A binder for this site on a DUF2241 domain-containing protein has to satisfy two kinds of chemistry at once. The target's helices present leucines, isoleucines and a tryptophan, which favor burial, alongside charged and polar groups that need either water or a hydrogen-bonding partner.

Target sequence: MTSSLSLDHILANMELKPQGIYVFVALDEIPEGVEPFATVREYEGQTIVISEDRAIEAGLPTEKRFTRISLDVPSSLETIGITATIAQILASRSITCNSLAGFHRDHLFVQVDKADEALEILHDLKEQAKGWLPQ

Starting minibinder, 87 residues: NFLAFFAGVSLRAYVIARKAAQYMEQGGTLEEGLQAILEQARRNPRRAEMLREFRDALREMLEAAPPEYREPIRRILRKAEEALRQE

Backbone model:
């Protein structure tokens, strides 16, 4: 009853916004004055996610470039695992998608050369899902 | 798993397969999931268009499906085709 309609509701109501170019960098220590978007402590050191502009200013490597796409879903729909669903759909189209879960929303990271295709796929999913909902 | 058989179908057909898979994850059968989607299409204000999309998705799924799933897909495909003839 509601589960098949739940996927349509989530896809139709998700909001996806490209937020610029980001890089993942492995560091021993985070340089003074650098404020990353996200950090992950690993036994090898720190992994940081940082905007390309800030990485350039800090003299950090910028080879592995990703478009960050923020993903907002209405709070009533949060329990359905939409980020995993999106990642699987993109993977079925040969697009790798890394994600970070924030308190307020999730963030998708797609290589810059695939980002336009990923956004087109996700837009088509949203429009298809709208078509299946009651008016 | 079920969705792996459908990795190569169109985006529209993959979403239909995924909707059916969610129904199956909740304890239903493939046929019951596809039947629910058929009813969703039939209630839609754009019924003819939604039925055509569903029929085409089922045809793709039938070509990709392993033997154990083919007959449930065929049964619902026949219902979708019949509904379209009455449009």
């Amino acid at each position: 009853m509601t589960s098949s309609l739940s996927l349509d509701h989530i896809l139709a109501n998700m909001e996806l916004k490209p937020q610029g170019i980001y890089v993942f960098v492995a560091l021993d220590e985070i340089p003074e004055g650098v404020e990353p978007f996200a950090t992950v402590r690993e036994y090898e050191g720190q992994t940081i996610v940082i905007s390309e502009d800030r990485a350039i200013e800090a003299g950090l490597p910028t080879e592995k470039r990703f478009t960050r796409i923020s993903l907002d879903v209405p709070s009533s729909l949060e329990t359905i695992g939409i980020t995993a669903t999106i990642a699987q759909i993109l993977a079925s189209r040969s697009i790798t998608c890394n994600s970070l879960a924030g308190f307020h929303r999730d963030h998708l990271f797609v290589q810059v050369d695939k980002a336009d295709e990923a956004l087109e796929i996700l837009h088509d999913l949203k429009e298809q899902a709208k078509g299946w909902l009651p008016q | 798993n079920f969705l792996a058989f459908f990795a190569g179908v169109s985006l529209r057909a993959y979403v239909i397969a995924r909707k059916a898979a969610q129904y199956m994850e909740q304890g239903g059968t493939l046929e019951e999931g596809l039947q629910a989607i058929l009813e969703q299409a039939r209630r839609n204000p754009r019924r003819a268009e939604m039925l055509r999309e569903f029929r085409d998705a089922l045809r793709e799924m039938l070509e990709a499906a392993p033997p154990e799933y083919r007959e449930p897909i065929r049964r619902i495909l026949r219902k979708a085709e019949e509904a379209l003839r009455q449009e």

All structures and effects on binding here are a prediction model's estimates, not measurements. Each design is compared with the template, the best design so far. Residues belong to the binder unless marked as the target's.

## Design 1: positions 19, 44 and 46

The mutations are lysine 19 to phenylalanine, asparagine 44 to alanine and arginine 46 to methionine. Lys19 forms a salt bridge with target Asp8, and Asn44 hydrogen-bonds to the backbone of target Gly131, which Arg46 grazes.

According to the model, binding decreases sharply. The binder cannot be placed reliably, perhaps because several polar anchors disappear together.

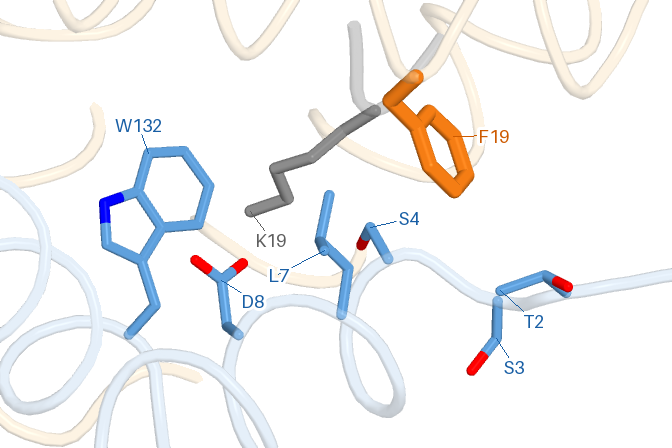
Lysine 19 to phenylalanine near target Ser4 and Asp8, with the old side chain gray, the new one orange and target residues blue. Each close-up shows one of several predicted models, with close polar atoms joined by dashes; a bond that most other predictions lack is treated as absent in the text.

## Design 2: positions 21, 40 and 45

This design changes alanine 21 to glutamine, glutamine 40 to arginine and proline 45 to lysine. Ala21 has no consistent contact, Gln40 hydrogen-bonds to target Asp8, and Pro45 brushes target Gln135.

Predicted binding is weaker. Lys45 rests against target Gln135, while Arg40 still touches target Leu5 and Trp132 but drops the hydrogen bond, a plausible cost.

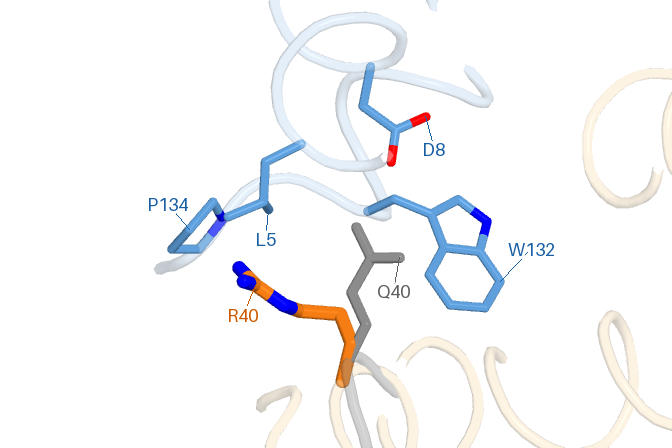
Glutamine 40 to arginine beside target Leu5, Asp8 and Trp132.

## Design 3: positions 21, 22 and 45

Alanine 21 to glutamine and proline 45 to lysine return, joined by glutamine 22 to leucine. Gln22 lies against target Leu7.

The combination seems to help modelled binding and becomes the template. Leu22 covers target Ser3 and Leu7, Lys45 meets target Gln135, and Asn44 gains a bond to the backbone of target Leu133. Added packing may explain the gain, though no mutation is isolated.

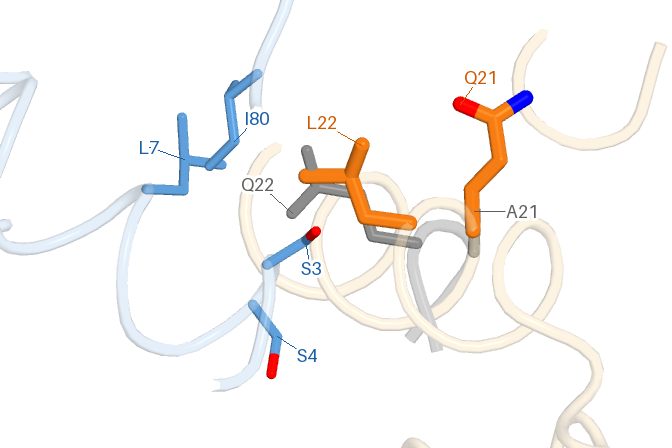
Glutamine 22 to leucine and alanine 21 to glutamine near target Ser3 and Leu7.

## Design 4: positions 13 and 44

Next come alanine 13 to phenylalanine and asparagine 44 to histidine. Ala13 has no lasting contact, while Asn44 bonds to the backbone of target Gly131 and Leu133.

The model predicts decreased binding. His44 keeps those bonds and touches target Trp132, and Phe13 finds no partner, so the contacts leave the loss unexplained.

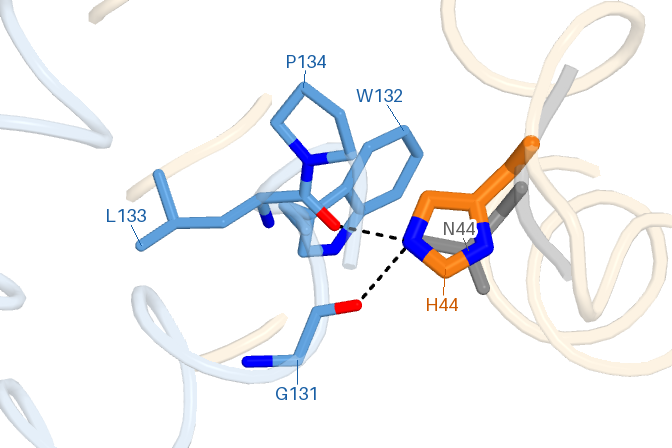
Asparagine 44 to histidine beside target Gly131, Trp132 and Leu133.

## Design 5: position 40

Glutamine 40 to arginine now appears alone. Gln40 touches target Leu5 and Trp132 and hydrogen-bonds to target Asp8.

The mutation makes predicted binding weaker. That bond disappears, as does the one from Asn44 to target Leu133. On this template, arginine apparently fails to pair with the nearby acid.

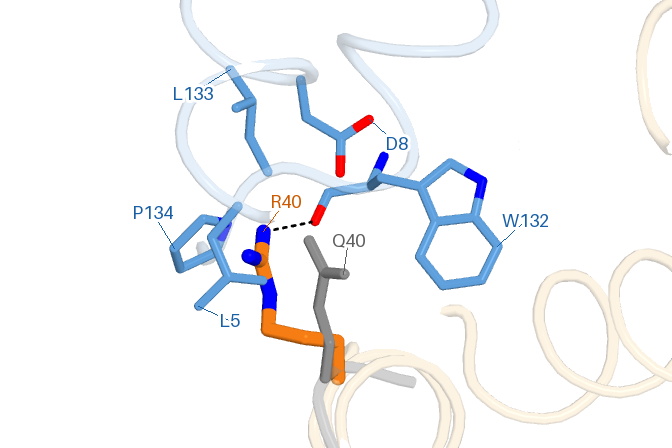
Glutamine 40 to arginine near target Asp8, Trp132 and Leu133.

## Design 6: position 44

Asparagine 44 to histidine, by itself, replaces the amide bonded to target Gly131 and Leu133.

It looks binding-neutral in the model. Histidine preserves the backbone bonds and touches target Trp132, which points to Phe13 as the likely liability in design 4.

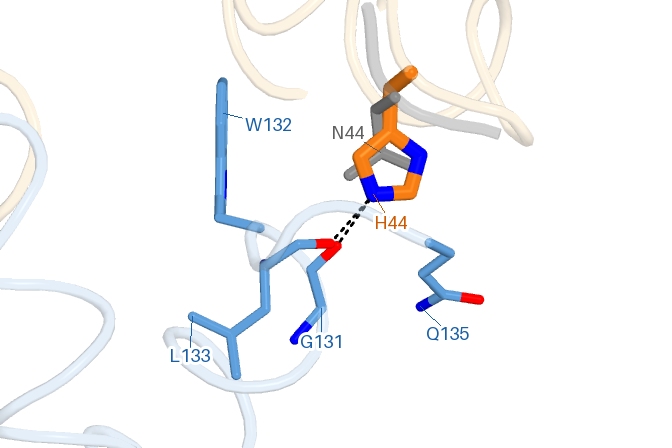
Asparagine 44 to histidine with target Gly131 through Leu133.

## Design 7: positions 11, 12 and 19

The mutations are leucine 11 to methionine, arginine 12 to leucine and lysine 19 to threonine. Leu11 sits against target Ile121, Asp124 and Leu125, Arg12 touches target Gln128, and Lys19 pairs with target Asp8.

Computed binding falls steeply, with no dependable binding geometry. As in design 1, Lys19 is gone, making its salt bridge a suspect.

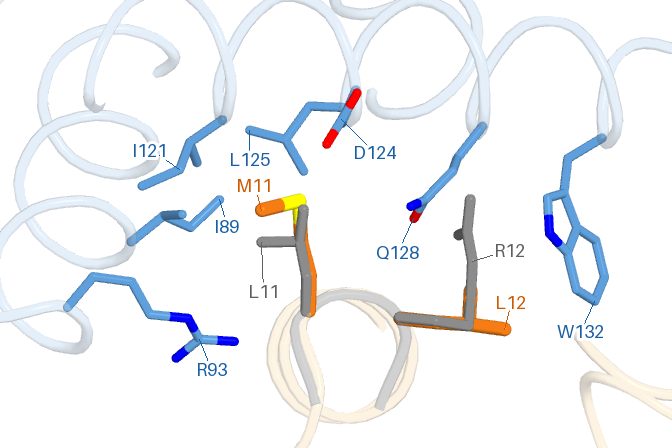
Leucine 11 to methionine and arginine 12 to leucine, overlaid on the earlier pose near target Ile121, Leu125 and Gln128.

## Design 8: position 18

Arginine 18 to leucine replaces a side chain that hydrogen-bonds to target Thr85.

This makes predicted binding stronger, and Leu18 joins the template. It nestles against target Leu7 and Ile89, a greasy patch that probably suits a compact hydrocarbon better than a charge.

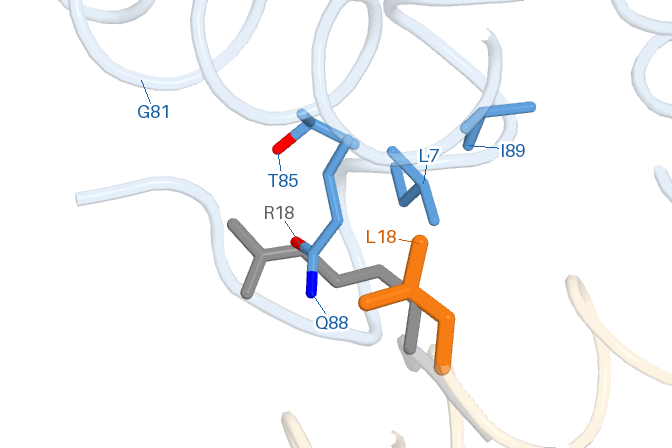
Arginine 18 to leucine among target Leu7, Thr85 and Ile89.

## Design 9: positions 14 and 26

Tyrosine 14 to asparagine comes with glutamine 26 to arginine. Tyr14 lies on target Ile89 and Ser92, while Gln26 skims target Ser3 and Ser4.

The pair seems to hurt modelled binding. Asn14 hydrogen-bonds to target Ser92 and Arg93, but Arg26 finds no stable partner and Leu22 leaves the target's N-terminus. Lost packing may outweigh the new bonds.

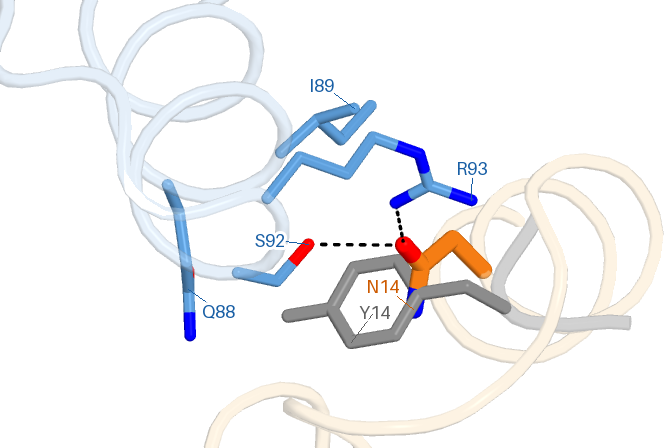
Tyrosine 14 to asparagine near target Ile89, Ser92 and Arg93.

## Design 10: positions 14 and 15

Tyrosine 14 to glutamine removes the same ring from target Ile89, and valine 15 to serine replaces a residue that grazes target Leu125.

The model leaves binding essentially unaffected, so the template stands. Gln14 bonds to target Ser92 and Arg93, and Ser15 to target Gln128, perhaps compensating for the ring.

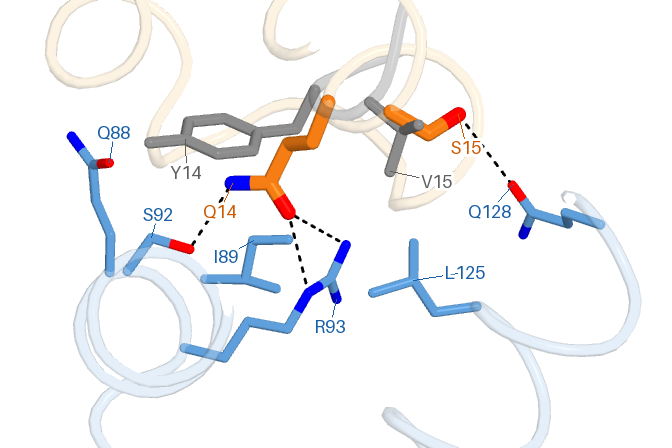
Tyrosine 14 to glutamine and valine 15 to serine near target Ser92, Arg93 and Gln128.

## Design 11: positions 37 and 40

Isoleucine 37 to leucine accompanies glutamine 40 to arginine. Both original residues touch target Trp132, and Gln40 bonds to target Asp8.

Predicted binding is stronger, and both mutations enter the template. Arg40 now forms a salt bridge with target Asp8 and hydrogen-bonds to target Ser4, while Leu37 stays on the tryptophan. Leucine's different branching may let arginine settle into place, although Leu18 is also new since design 5.

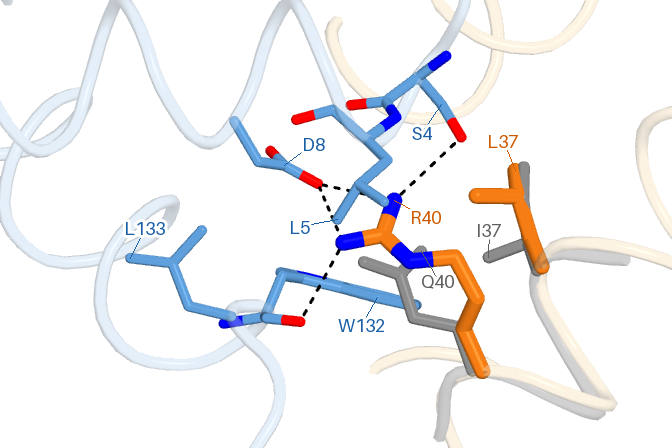
Glutamine 40 to arginine and isoleucine 37 to leucine near target Ser4, Asp8 and Trp132.

## Design 12: positions 26 and 40

This design changes glutamine 26 to leucine and arginine 40 to lysine. Gln26 bonds to the backbone of target Met1 and Thr2, and Arg40 links target Ser4, Asp8 and Trp132.

Modelled binding appears to suffer. Lys40 keeps the salt bridge, but both positions lose their other hydrogen bonds, suggesting that charge alone is insufficient.

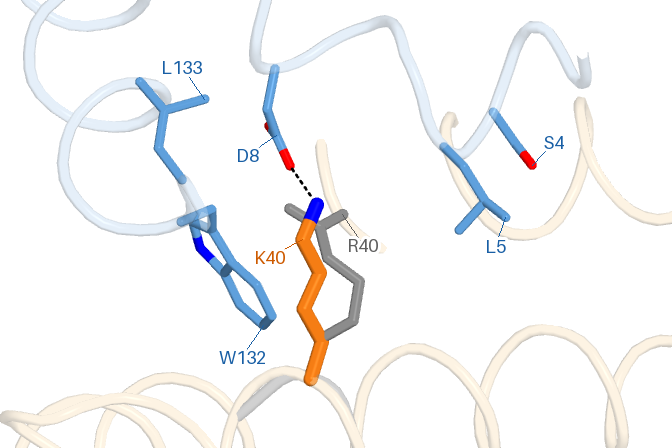
Arginine 40 to lysine beside target Ser4, Asp8 and Trp132.

## Design 13: positions 11, 12 and 40

The mutations are leucine 11 to phenylalanine, arginine 12 to lysine and arginine 40 to asparagine. Leu11 contacts target Ile121 and Leu125, Arg12 meets target Gln128, and Arg40 pairs with target Asp8.

According to the model, binding decreases greatly. Asn40 loses the salt bridge, and Val9 loses its backbone bond to target Arg93, possibly because bulky Phe11 displaces the neighboring loop.

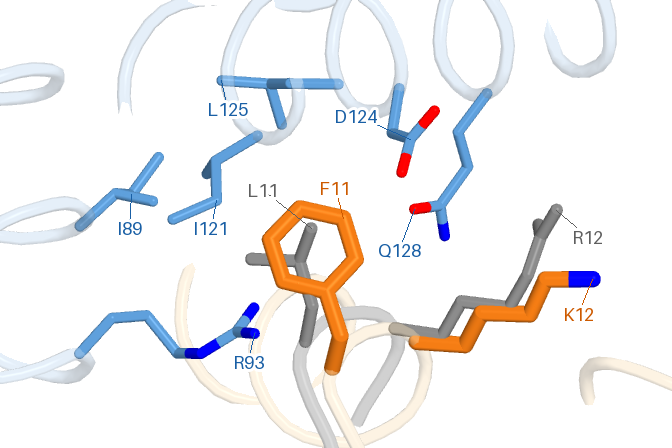
Leucine 11 to phenylalanine and arginine 12 to lysine near target Ile121, Leu125 and Gln128.

## Design 14: position 9

Valine 9 to alanine trims a loop residue whose backbone bonds to target Arg93.

Predicted binding is about the same. The bond survives, presumably because it needs no particular side chain.

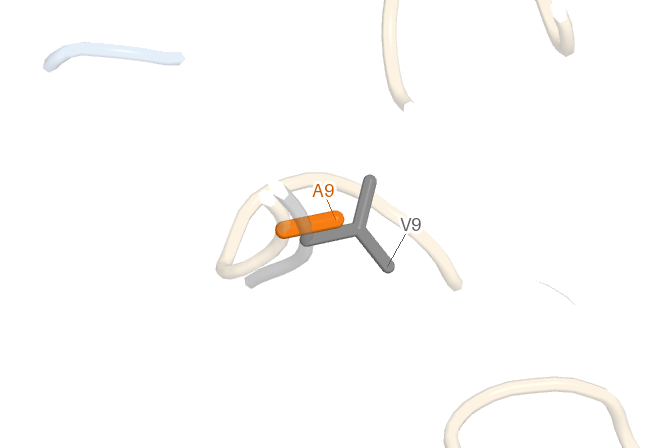
Valine 9 to alanine, with no target residue close enough to draw.

## Design 15: positions 11 and 14

Leucine 11 to phenylalanine returns with tyrosine 14 to tryptophan. Leu11 rests on target Ile121 and Leu125, and Tyr14 on target Ile89 and Ser92.

This seems to hurt modelled binding badly. The new rings lose target Ile121 and Ser92, and Val9 again releases target Arg93. Crowding by Phe11 would fit both this result and design 13, though it is never tested alone.

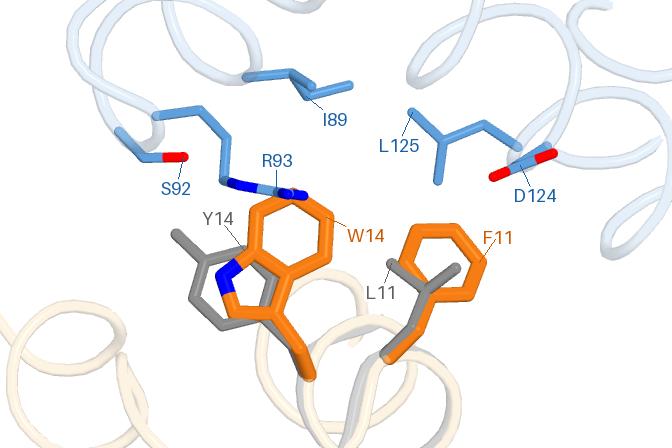
Leucine 11 to phenylalanine and tyrosine 14 to tryptophan near target Ile89 and Leu125, with the old binder overlaid on the new pose.

## Design 16: positions 9, 22 and 44

Valine 9 to alanine joins leucine 22 to valine and asparagine 44 to isoleucine. Val9 bonds to target Arg93, Leu22 touches target Met1, and Asn44 bonds to target Gly131 and Leu133.

The model shows little change in binding. Ala9 keeps its bond, Val22 loses contact, and Ile44 leans on target Trp132, perhaps offsetting its lost hydrogen bonds.

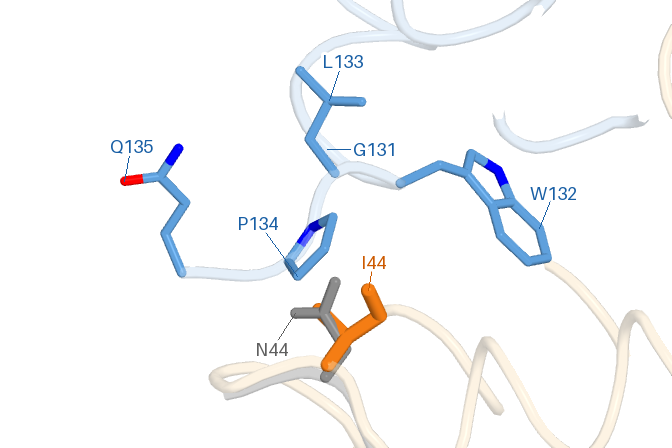
Asparagine 44 to isoleucine beside target Gly131, Trp132 and Leu133.

## Design 17: position 12

Arginine 12 to glutamate reverses a charge resting against target Gln128.

It makes predicted binding no different. Glu12 only brushes that glutamine, so the contact probably contributes little.

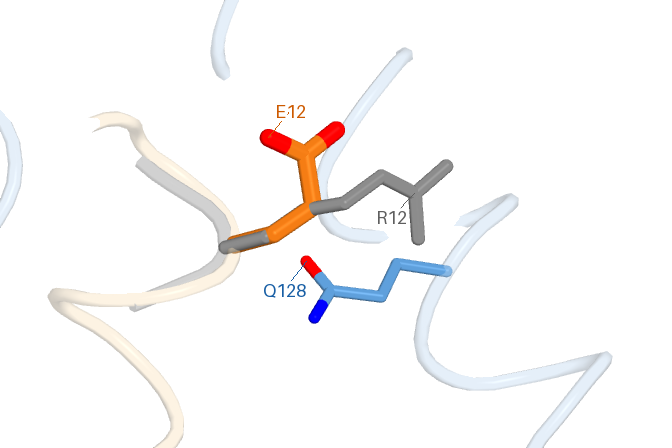
Arginine 12 to glutamate beside target Gln128.

## Design 18: positions 37 and 44

Leucine 37 to methionine comes with asparagine 44 to phenylalanine. Leu37 touches target Trp132, and Asn44 bonds to the target backbone on either side of it.

The pair seems to hurt computed binding. Both new residues contact the tryptophan, but the backbone bonds vanish and Ile16 loses its hold on that ring. The larger phenylalanine may disturb the fit.

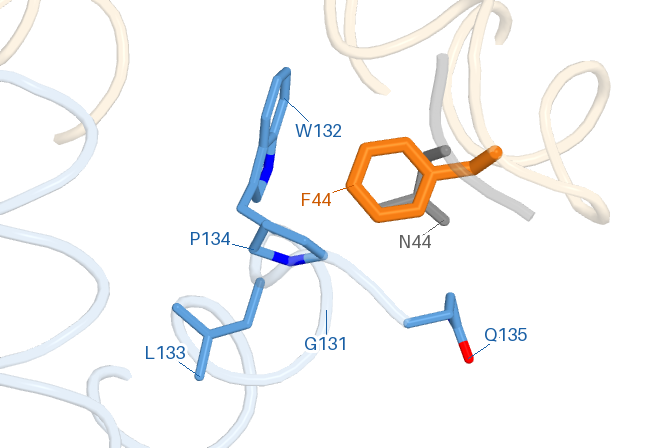
Asparagine 44 to phenylalanine near target Trp132 and Leu133.

## What this target wants

Design 11 is the best overall, with much stronger predicted binding than the start. It carries Leu18, Gln21, Leu22, Leu37, Arg40 and Lys45.

Final sequence: NFLAFFAGVSLRAYVIALKAQLYMEQGGTLEEGLQALLERARRNKRRAEMLREFRDALREMLEAAPPEYREPIRRILRKAEEALRQE

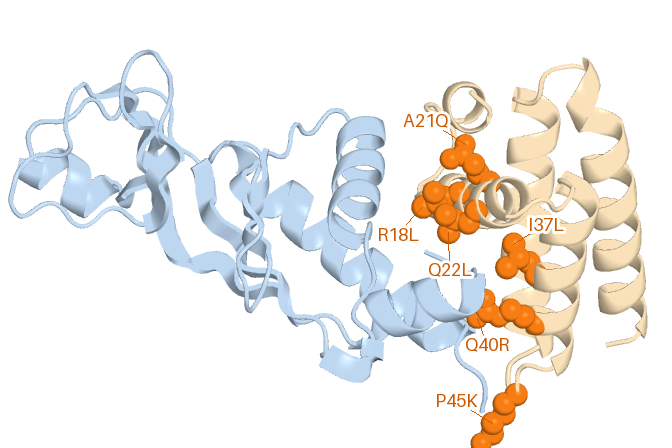
The final complex, with the target pale blue, the binder pale orange and side chains that differ from the start as orange spheres.

The predictions favor medium-sized hydrophobic side chains on the target's helices: Leu11 against target Ile121 and Leu125, and Leu18 against target Ile89. Ile16, Leu37, Ala41 and Met50 surround target Trp132.

On the polar side, they favor Lys19 and Arg40 pairing with target Asp8, although arginine helps only in the company of Leu37 and Leu18. Gln26 bonds to the target's N-terminal backbone, and the backbone at positions 9 and 10 holds target Arg93. Position 12 tolerates a charge reversal, and position 44 accepts asparagine or histidine.

The modelled losses, mostly from combined mutations, argue against phenylalanine at positions 11, 13 and 44, against replacing Lys19 or Gln26, and against shortening Arg40 once its hydrogen bonds are in place.